User: The target is a carboxylesterase from Actinomycetota.

Target sequence: MARVLCLHGLGGTGATMQPLADALSAIGHDVGAPSLPGHGSQPEDLIGIAWDDWLDSTHSFEPDVVVGQSMGAMLGLAMAAERRCRAAVAINPVATDPDAVEALEWRLSRGHEWLELGPSTVDEVAYARLPLAAVLAMHRGIATVVLTDVRVPVLIVTSANDEVVDPAGSAAVAAALGASVQRVTLHLGGHVATLDADRDTLIAAVIEFVADQV

Starting nanobody, numbered sequentially along the chain: QVQLVESGGGSVQAGGSLRLSCAASGNVFYTLVMGWFRQAPGKEREGVAALALSKDKAYYADSVKGRFTVSLDNAKNTVYLQMNSLKPEDTALYYCAASSKRLKGGHLVPENYKYWGQGTQVTVSA

Folding the sequences together gives this model.
Amino acid sequence: MARVLCLHGLGGTGATMQPLADALSAIGHDVGAPSLPGHGSQPEDLIGIAWDDWLDSTHSFEPDVVVGQSMGAMLGLAMAAERRCRAAVAINPVATDPDAVEALEWRLSRGHEWLELGPSTVDEVAYARLPLAAVLAMHRGIATVVLTDVRVPVLIVTSANDEVVDPAGSAAVAAALGASVQRVTLHLGGHVATLDADRDTLIAAVIEFVADQV
Amino acid sequence: QVQLVESGGGSVQAGGSLRLSCAASGNVFYTLVMGWFRQAPGKEREGVAALALSKDKAYYADSVKGRFTVSLDNAKNTVYLQMNSLKPEDTALYYCAASSKRLKGGHLVPENYKYWGQGTQVTVSA
Repeated sequence: MARVLCLHGLGGTGATMQPLADALSAIGHDVGAPSLPGHGSQPEDLIGIAWDDWLDSTHSFEPDVVVGQSMGAMLGLAMAAERRCRAAVAINPVATDPDAVEALEWRLSRGHEWLELGPSTVDEVAYARLPLAAVLAMHRGIATVVLTDVRVPVLIVTSANDEVVDPAGSAAVAAALGASVQRVTLHLGGHVATLDADRDTLIAAVIEFVADQV
Repeated sequence: QVQLVESGGGSVQAGGSLRLSCAASGNVFYTLVMGWFRQAPGKEREGVAALALSKDKAYYADSVKGRFTVSLDNAKNTVYLQMNSLKPEDTALYYCAASSKRLKGGHLVPENYKYWGQGTQVTVSA
């Protein structure tokens, strides 16, 4: 049995990870799926939250395995780089993207403050808009993750049809890791894989991977 | 994802002017480059003009330099192509395109652009 920490992406909540968390709990793992700082309330509560606030919030957990989606994937890899887990699963990870930082810095300098996301294509409890400053904070934080320091097993799960995060970024993350990487590609759903058409395939892959780490 | 909608095409006599508009919507805040491309019947799609948004730098095909100007209305997320001194060889379907990548060259190369509009027709009579 393993201690598993599930981390959602920017704008989501612990509920986004709940189907995966429930499946892991049902087979006997000790699973946490918290909402990260500034989440699960109002989008304005993300204003002033930095990467270190999200990463520091994970210190109340002592996981064997971290399972993260999107921003949560990169928080999990940051934890792995700091030797705070024995293995990580990165679902639709966000590669370091200096172009995103440049674009967001420029838009903020021009007075744009919000990214409007519109309605979700899945049944997710999530913010409908994000402060651009929070999106920038995420990308800046991702750029600080030293992927060569990740020396534990990693499973990368990639949605081929992800319209939010470029799926090619998963290959970039895999190439930068200091350890062997297993890859799984999902073919039906989009970015929020834990709630989308490939959910059962994703859950099965994560269960198998976690079982190999105990 | 970014949606691009072109407008402003039409028919004009040689020597005339047109202004094309490209309205961008969706996840536009990641776009770094906007470009204009054109395709005449039986020909390959070719680059006309591009704007590196954060650098405020424009690029032009040699065939349009001094006649065409690309610009941005940031408040409306709209890029314009002002086409002056139009010639019959400017007749084409004009496309707007966008890239979320900084380009170090190839601003007029269609393969460097991920998002495309449906096109607007420009016809220039002799």

Model: Every structure and binding outcome here is predicted, and none is measured.

User: Does Y30->V strengthen or weaken the complex with the target?

Model: It weakens the predicted complex severely. The binder's Y30, in CDR1, lies against target A100, L104 and H139 and hydrogen-bonds to that histidine. With valine, the binder has no reliable placement. Valine is much shorter and has no hydroxyl, so it probably can neither fill the space nor supply the bond.

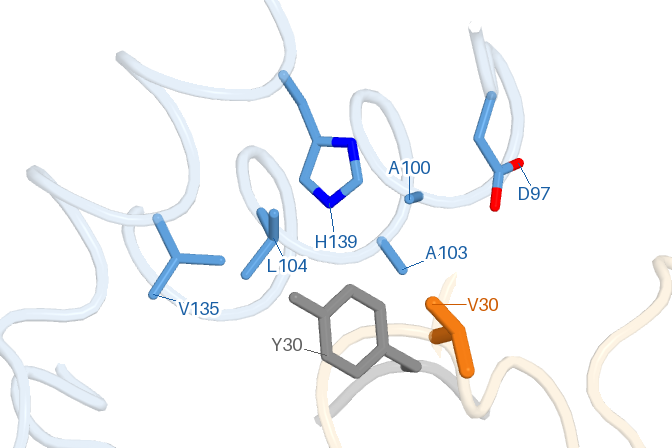
Y30->V near target A100, L104 and H139, with the old side chain in gray, the new one in orange and target residues in blue. Here and below, any dashes link polar atoms that lie close in one sampled model; a bond that most other predictions lack is treated as absent in the text.

User: Does R102->W help or hurt?

Model: It is predicted to hurt badly. R102, in the binder's CDR3, forms salt bridges with target D99 and E102, and its backbone hydrogen-bonds to D99. How the tryptophan variant would sit is uncertain, but a bulky neutral ring seems a poor replacement for a positive charge beside these acids.

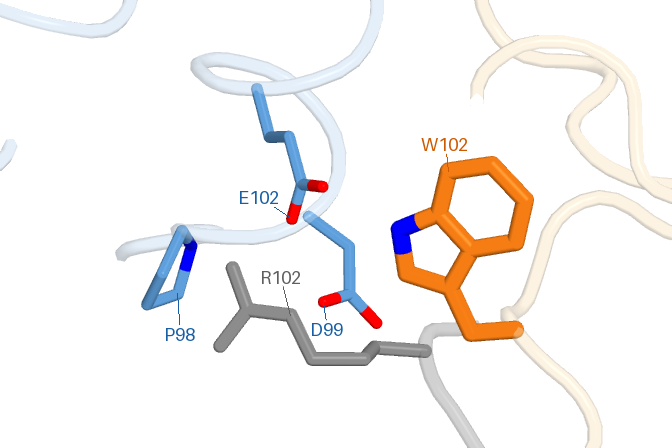
R102->W beside target P98, D99 and E102.

User: Would Y30->N hurt how this binder sticks to the target?

Model: Yes, it's predicted to hurt a great deal, and no dependable bound arrangement emerges. Asparagine can form hydrogen bonds, but it is probably too short to reach target H139 and cover A100 and L104 as tyrosine does. Taken with valine, this suggests that a small side chain falls short here, whether polar or hydrophobic.

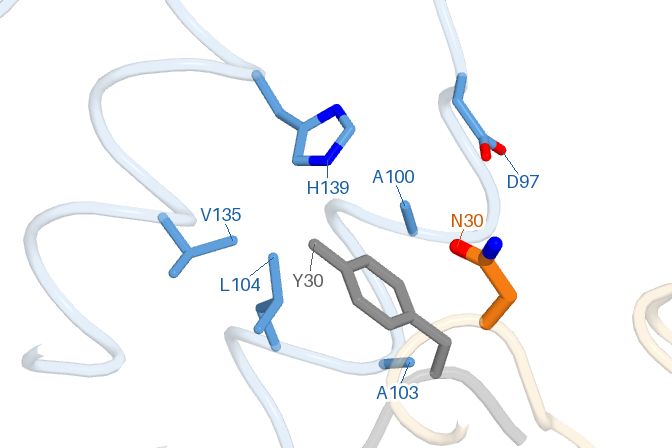
Y30->N among target A100, L104 and H139.

User: Give a verdict on S54->L: tighter, looser, or same binding?

Model: Much looser, by prediction. The binder's S54, in CDR2, hydrogen-bonds to target E102 and rests against E102 and W106. The leucine variant cannot be placed with confidence. Leucine removes the hydroxyl and may crowd a charged group with hydrophobic bulk.

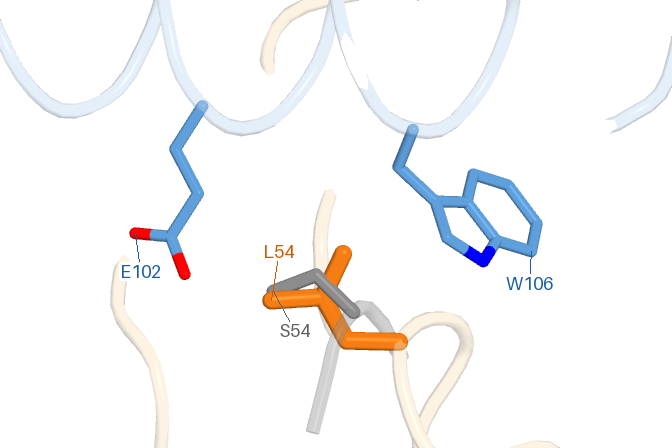
S54->L next to target E102 and W106.

User: Tell me whether the L53->G variant gains or loses affinity for the target.

Model: It loses predicted affinity. L53, in the binder's CDR2, leans on the ring of target W106, whereas the glycine variant's position on the target is unclear. Glycine offers no side chain to cover that ring and may also make the loop floppier.

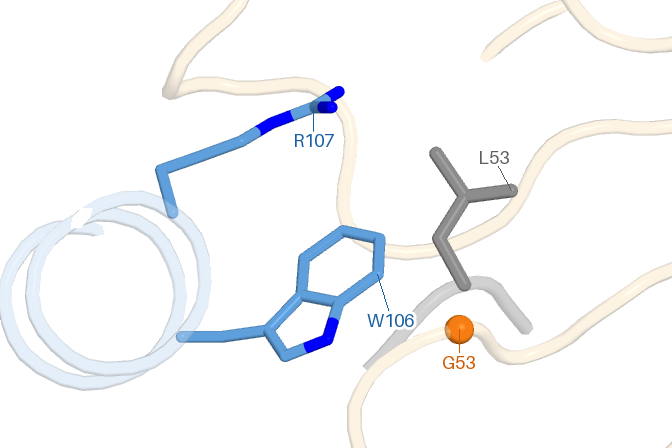
L53->G with target W106 and R107.

User: Does S54->G strengthen or weaken the complex?

Model: It weakens the modelled complex, though less than leucine does. Glycine lacks the hydroxyl that serine offers target E102, and no trustworthy pose results. Since glycine cannot crowd anything, bulk alone seems not to explain this position's sensitivity.

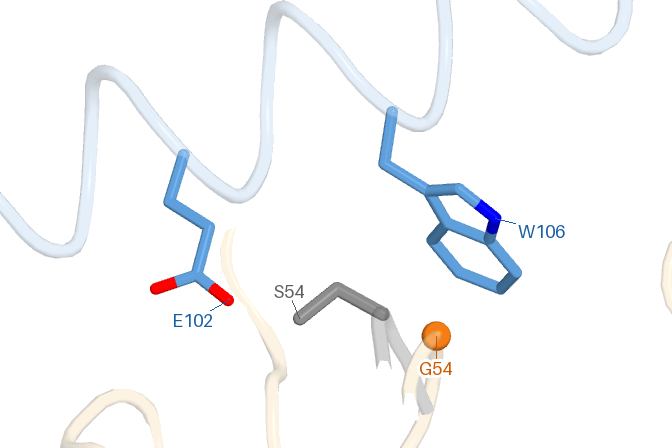
S54->G beside target E102 and W106.

User: Does L32->E help or hurt?

Model: It hurts heavily in the prediction. The binder's L32, in CDR1, nestles against target D99, E102 and A103. Glutamate leaves the binding geometry unresolved, plausibly because its negative charge is repelled by those acidic neighbours.

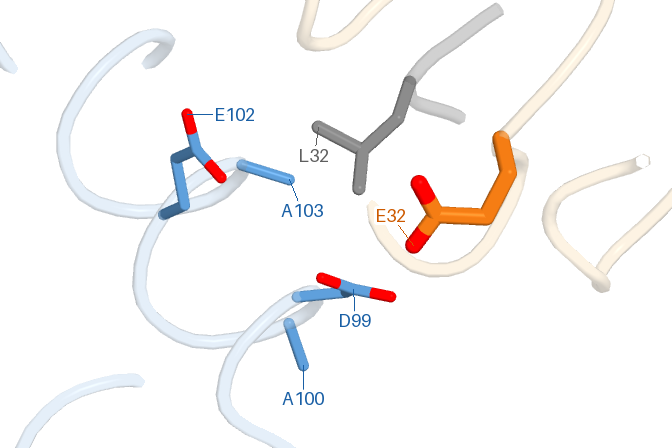
L32->E near target D99, A100, E102 and A103.

User: Would A52->S hurt how the binder sticks?

Model: No, the prediction shows no real effect. Neither alanine nor serine at this CDR2 position keeps a consistent contact with the target, so the added hydroxyl apparently has little to do. The starting design remains the running best.

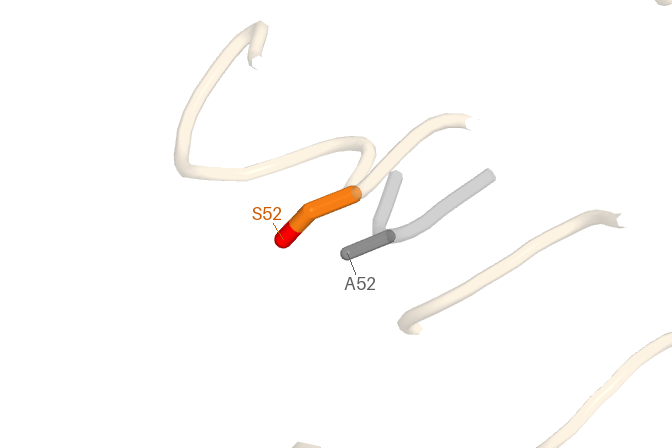
A52->S, with no target residue near enough to be drawn.

User: What is the verdict on S100->T: tighter, looser, or the same?

Model: Tighter, as computed. The binder's S100, in CDR3, only grazes target D99, and threonine does likewise, so the contacts don't explain the gain. S100->T is carried forward in the running best.

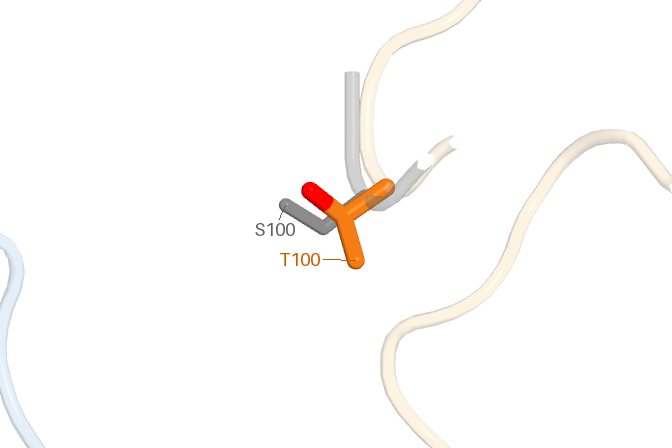
S100->T, with no target residue within drawing range.

User: Tell me whether adding S54->Q gains or loses affinity.

Model: It loses affinity in the prediction. Glutamine still hydrogen-bonds to target E102 and touches W106, but no longer packs against E102. Elsewhere, binder N74 stops packing against target H112, and binder R102 loses its salt bridge to target D99. The longer side chain may keep its bond at the cost of displacing nearby loops.

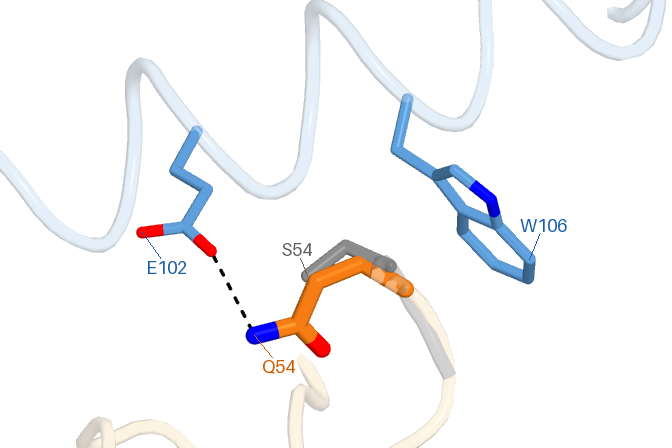
S54->Q alongside target E102 and W106.

User: Does S54->T strengthen or weaken the complex?

Model: It is predicted to do neither. Threonine reproduces serine's hydrogen bond to target E102 and its packing against E102 and W106. A small side chain with a hydroxyl appears to be what fits. The running best keeps serine.

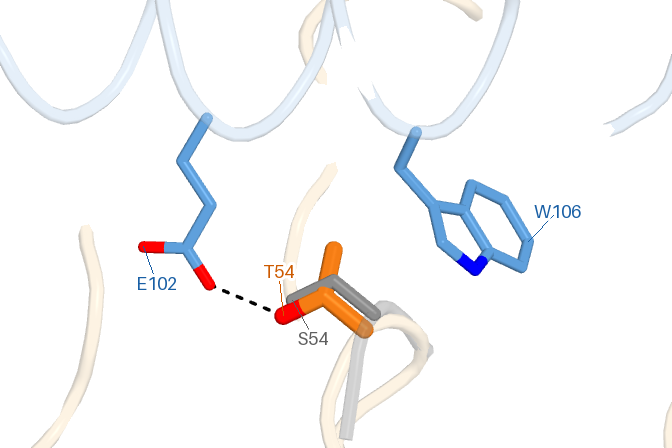
S54->T with target E102 and W106.

User: Does V28->W help or hurt?

Model: It helps greatly, according to the prediction. The binder's V28, in CDR1, holds target R107 only through a backbone hydrogen bond. Tryptophan keeps that bond and also lies against target R107 and H112. A broad aromatic ring suits the flat faces of arginine and histidine, which probably contributes to the gain.

Hydrogen bonds also appear from binder Q1 to the backbone of target D162, and from binder N27 to the backbone of target V164. The running best now carries V28->W/S100->T.

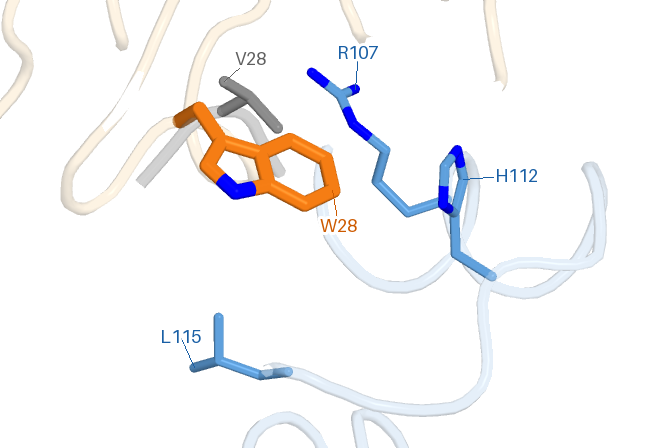
V28->W beside target R107, H112 and L115.

User: Would R102->K hurt how the binder holds on?

Model: No, little change is expected. In the running best, arginine forms salt bridges with target D99 and E102. Lysine retains the bridge to E102, packs against both acids and hydrogen-bonds to D99 through its backbone. Set against the tryptophan result, this suggests that positive charge matters more than arginine's particular shape. The binder keeps R102.

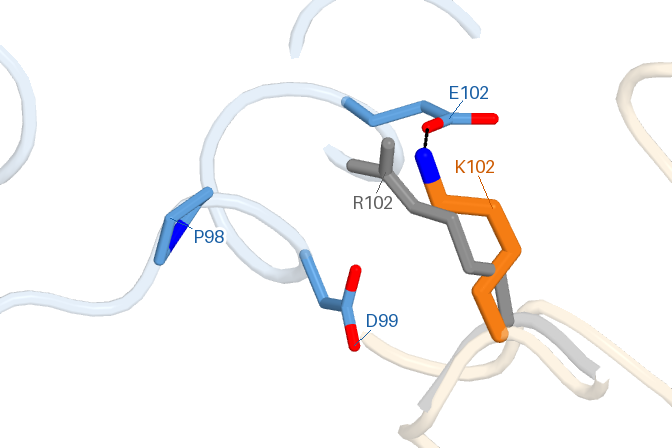
R102->K near target P98, D99 and E102.

User: Give a verdict on S54->P: tighter, looser, or same binding?

Model: Looser, as modelled. Proline stays against target W106 but cannot make serine's hydrogen bond to E102. Binder N74 picks up contact with target W106 while losing its bond to the backbone of target R110, and binder R102 loses its salt bridge to target D99. The missing hydroxyl is again a likely cause, perhaps compounded by proline's rigid backbone.

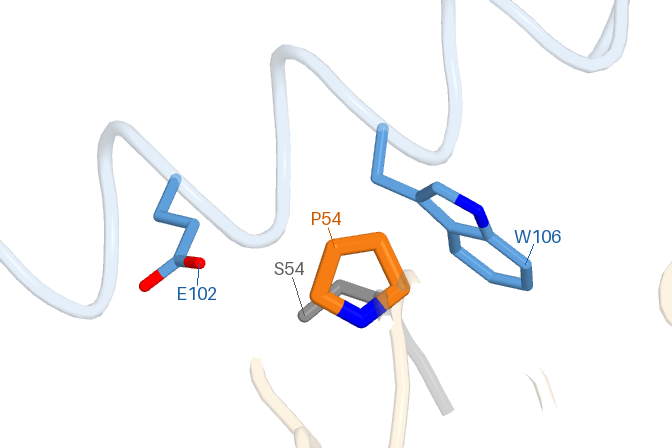
S54->P next to target E102 and W106.

User: Tell me whether the L32->F variant gains or loses affinity.

Model: It loses computed affinity. Phenylalanine keeps leucine's contacts with target E102 and A103 but trades D99 for W106. Binder Q1 and Q3 gain hydrogen bonds to the target backbone at V164 and E163 respectively, and binder W28 reaches target L115.

However, W28 loses its backbone bond to target R107, and binder Y30 loses both its packing against target L104 and its bond to H139. The larger ring may push CDR1 out of position, costing more than the new contacts return. This step is not carried forward.

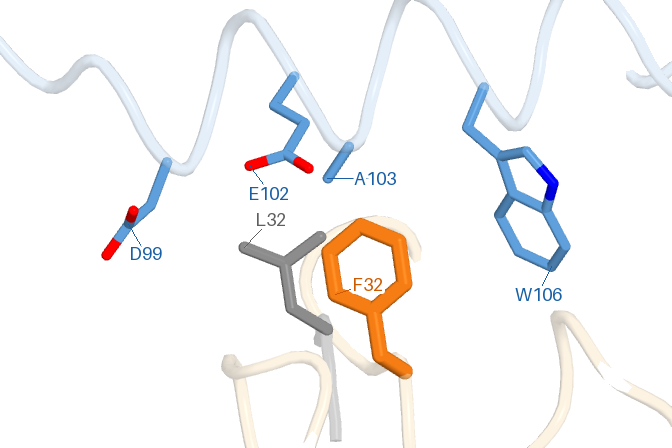
L32->F among target D99, E102, A103 and W106.

User: Does L53->F strengthen or weaken the complex with the target?

Model: It strengthens the predicted complex. Like leucine, phenylalanine rests on target W106, and the neighbouring binder S54 now also packs against target E102. An aromatic ring probably covers the tryptophan more fully, which fits the order of glycine below leucine and leucine below phenylalanine. The substitution joins the running best.

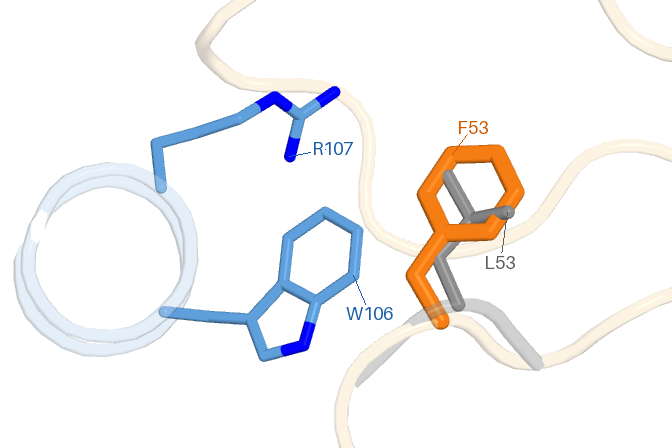
L53->F beside target W106 and R107.

User: Which design comes out best overall?

Model: The nanobody carrying V28->W/L53->F/S100->T, which is predicted to bind far better than the starting design and has a confidently modelled interface.

Its sequence: QVQLVESGGGSVQAGGSLRLSCAASGNWFYTLVMGWFRQAPGKEREGVAALAFSKDKAYYADSVKGRFTVSLDNAKNTVYLQMNSLKPEDTALYYCAASTKRLKGGHLVPENYKYWGQGTQVTVSA

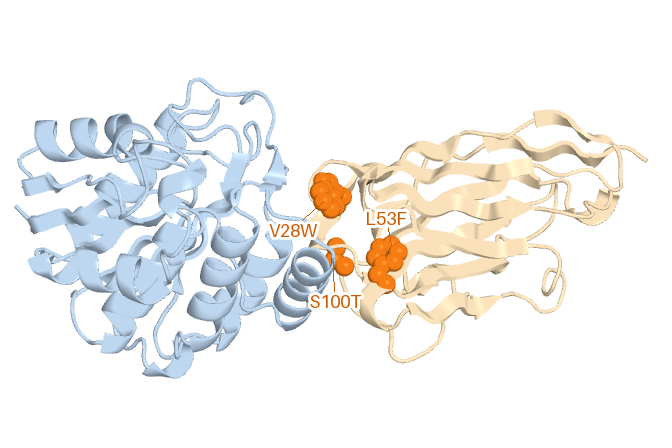
The whole final complex, with the target in pale blue, the binder in pale orange and the side chains of V28->W/L53->F/S100->T as orange spheres.

User: What does this target want from a binder?

Model: The predictions favor aromatic side chains along the target's helical stretch from P98 to R110 and the residues beside it. Binder W28 covers target R107, H112 and L115, and binder F53 covers target W106. Binder Y30 fits against target A100 and L104 while hydrogen-bonding to H139.

Near the acidic target residues D99 and E102, they favor a positive side chain, arginine or lysine, at binder position 102, a small hydroxyl-bearing one, serine or threonine, at 54, and leucine at 32. Threonine is preferred to serine at binder position 100, for no reason evident in the contacts.

Other modelled contacts support this core, though no step tests them. Binder F29, T31, L72 and N74 meet the same region of the target, and binder Q1 and N27 engage the target loop from D162 to D166. Binder K101 and K114 form salt bridges with target D97 and D166 respectively.

On the binder, the predictions argue against shrinking Y30, stripping the side chain from 53, putting an acid or a large ring at 32, and swapping the charge at 102 for a neutral ring. At 54, they disfavor both losing the hydroxyl and lengthening the side chain, even when the hydrogen bond survives.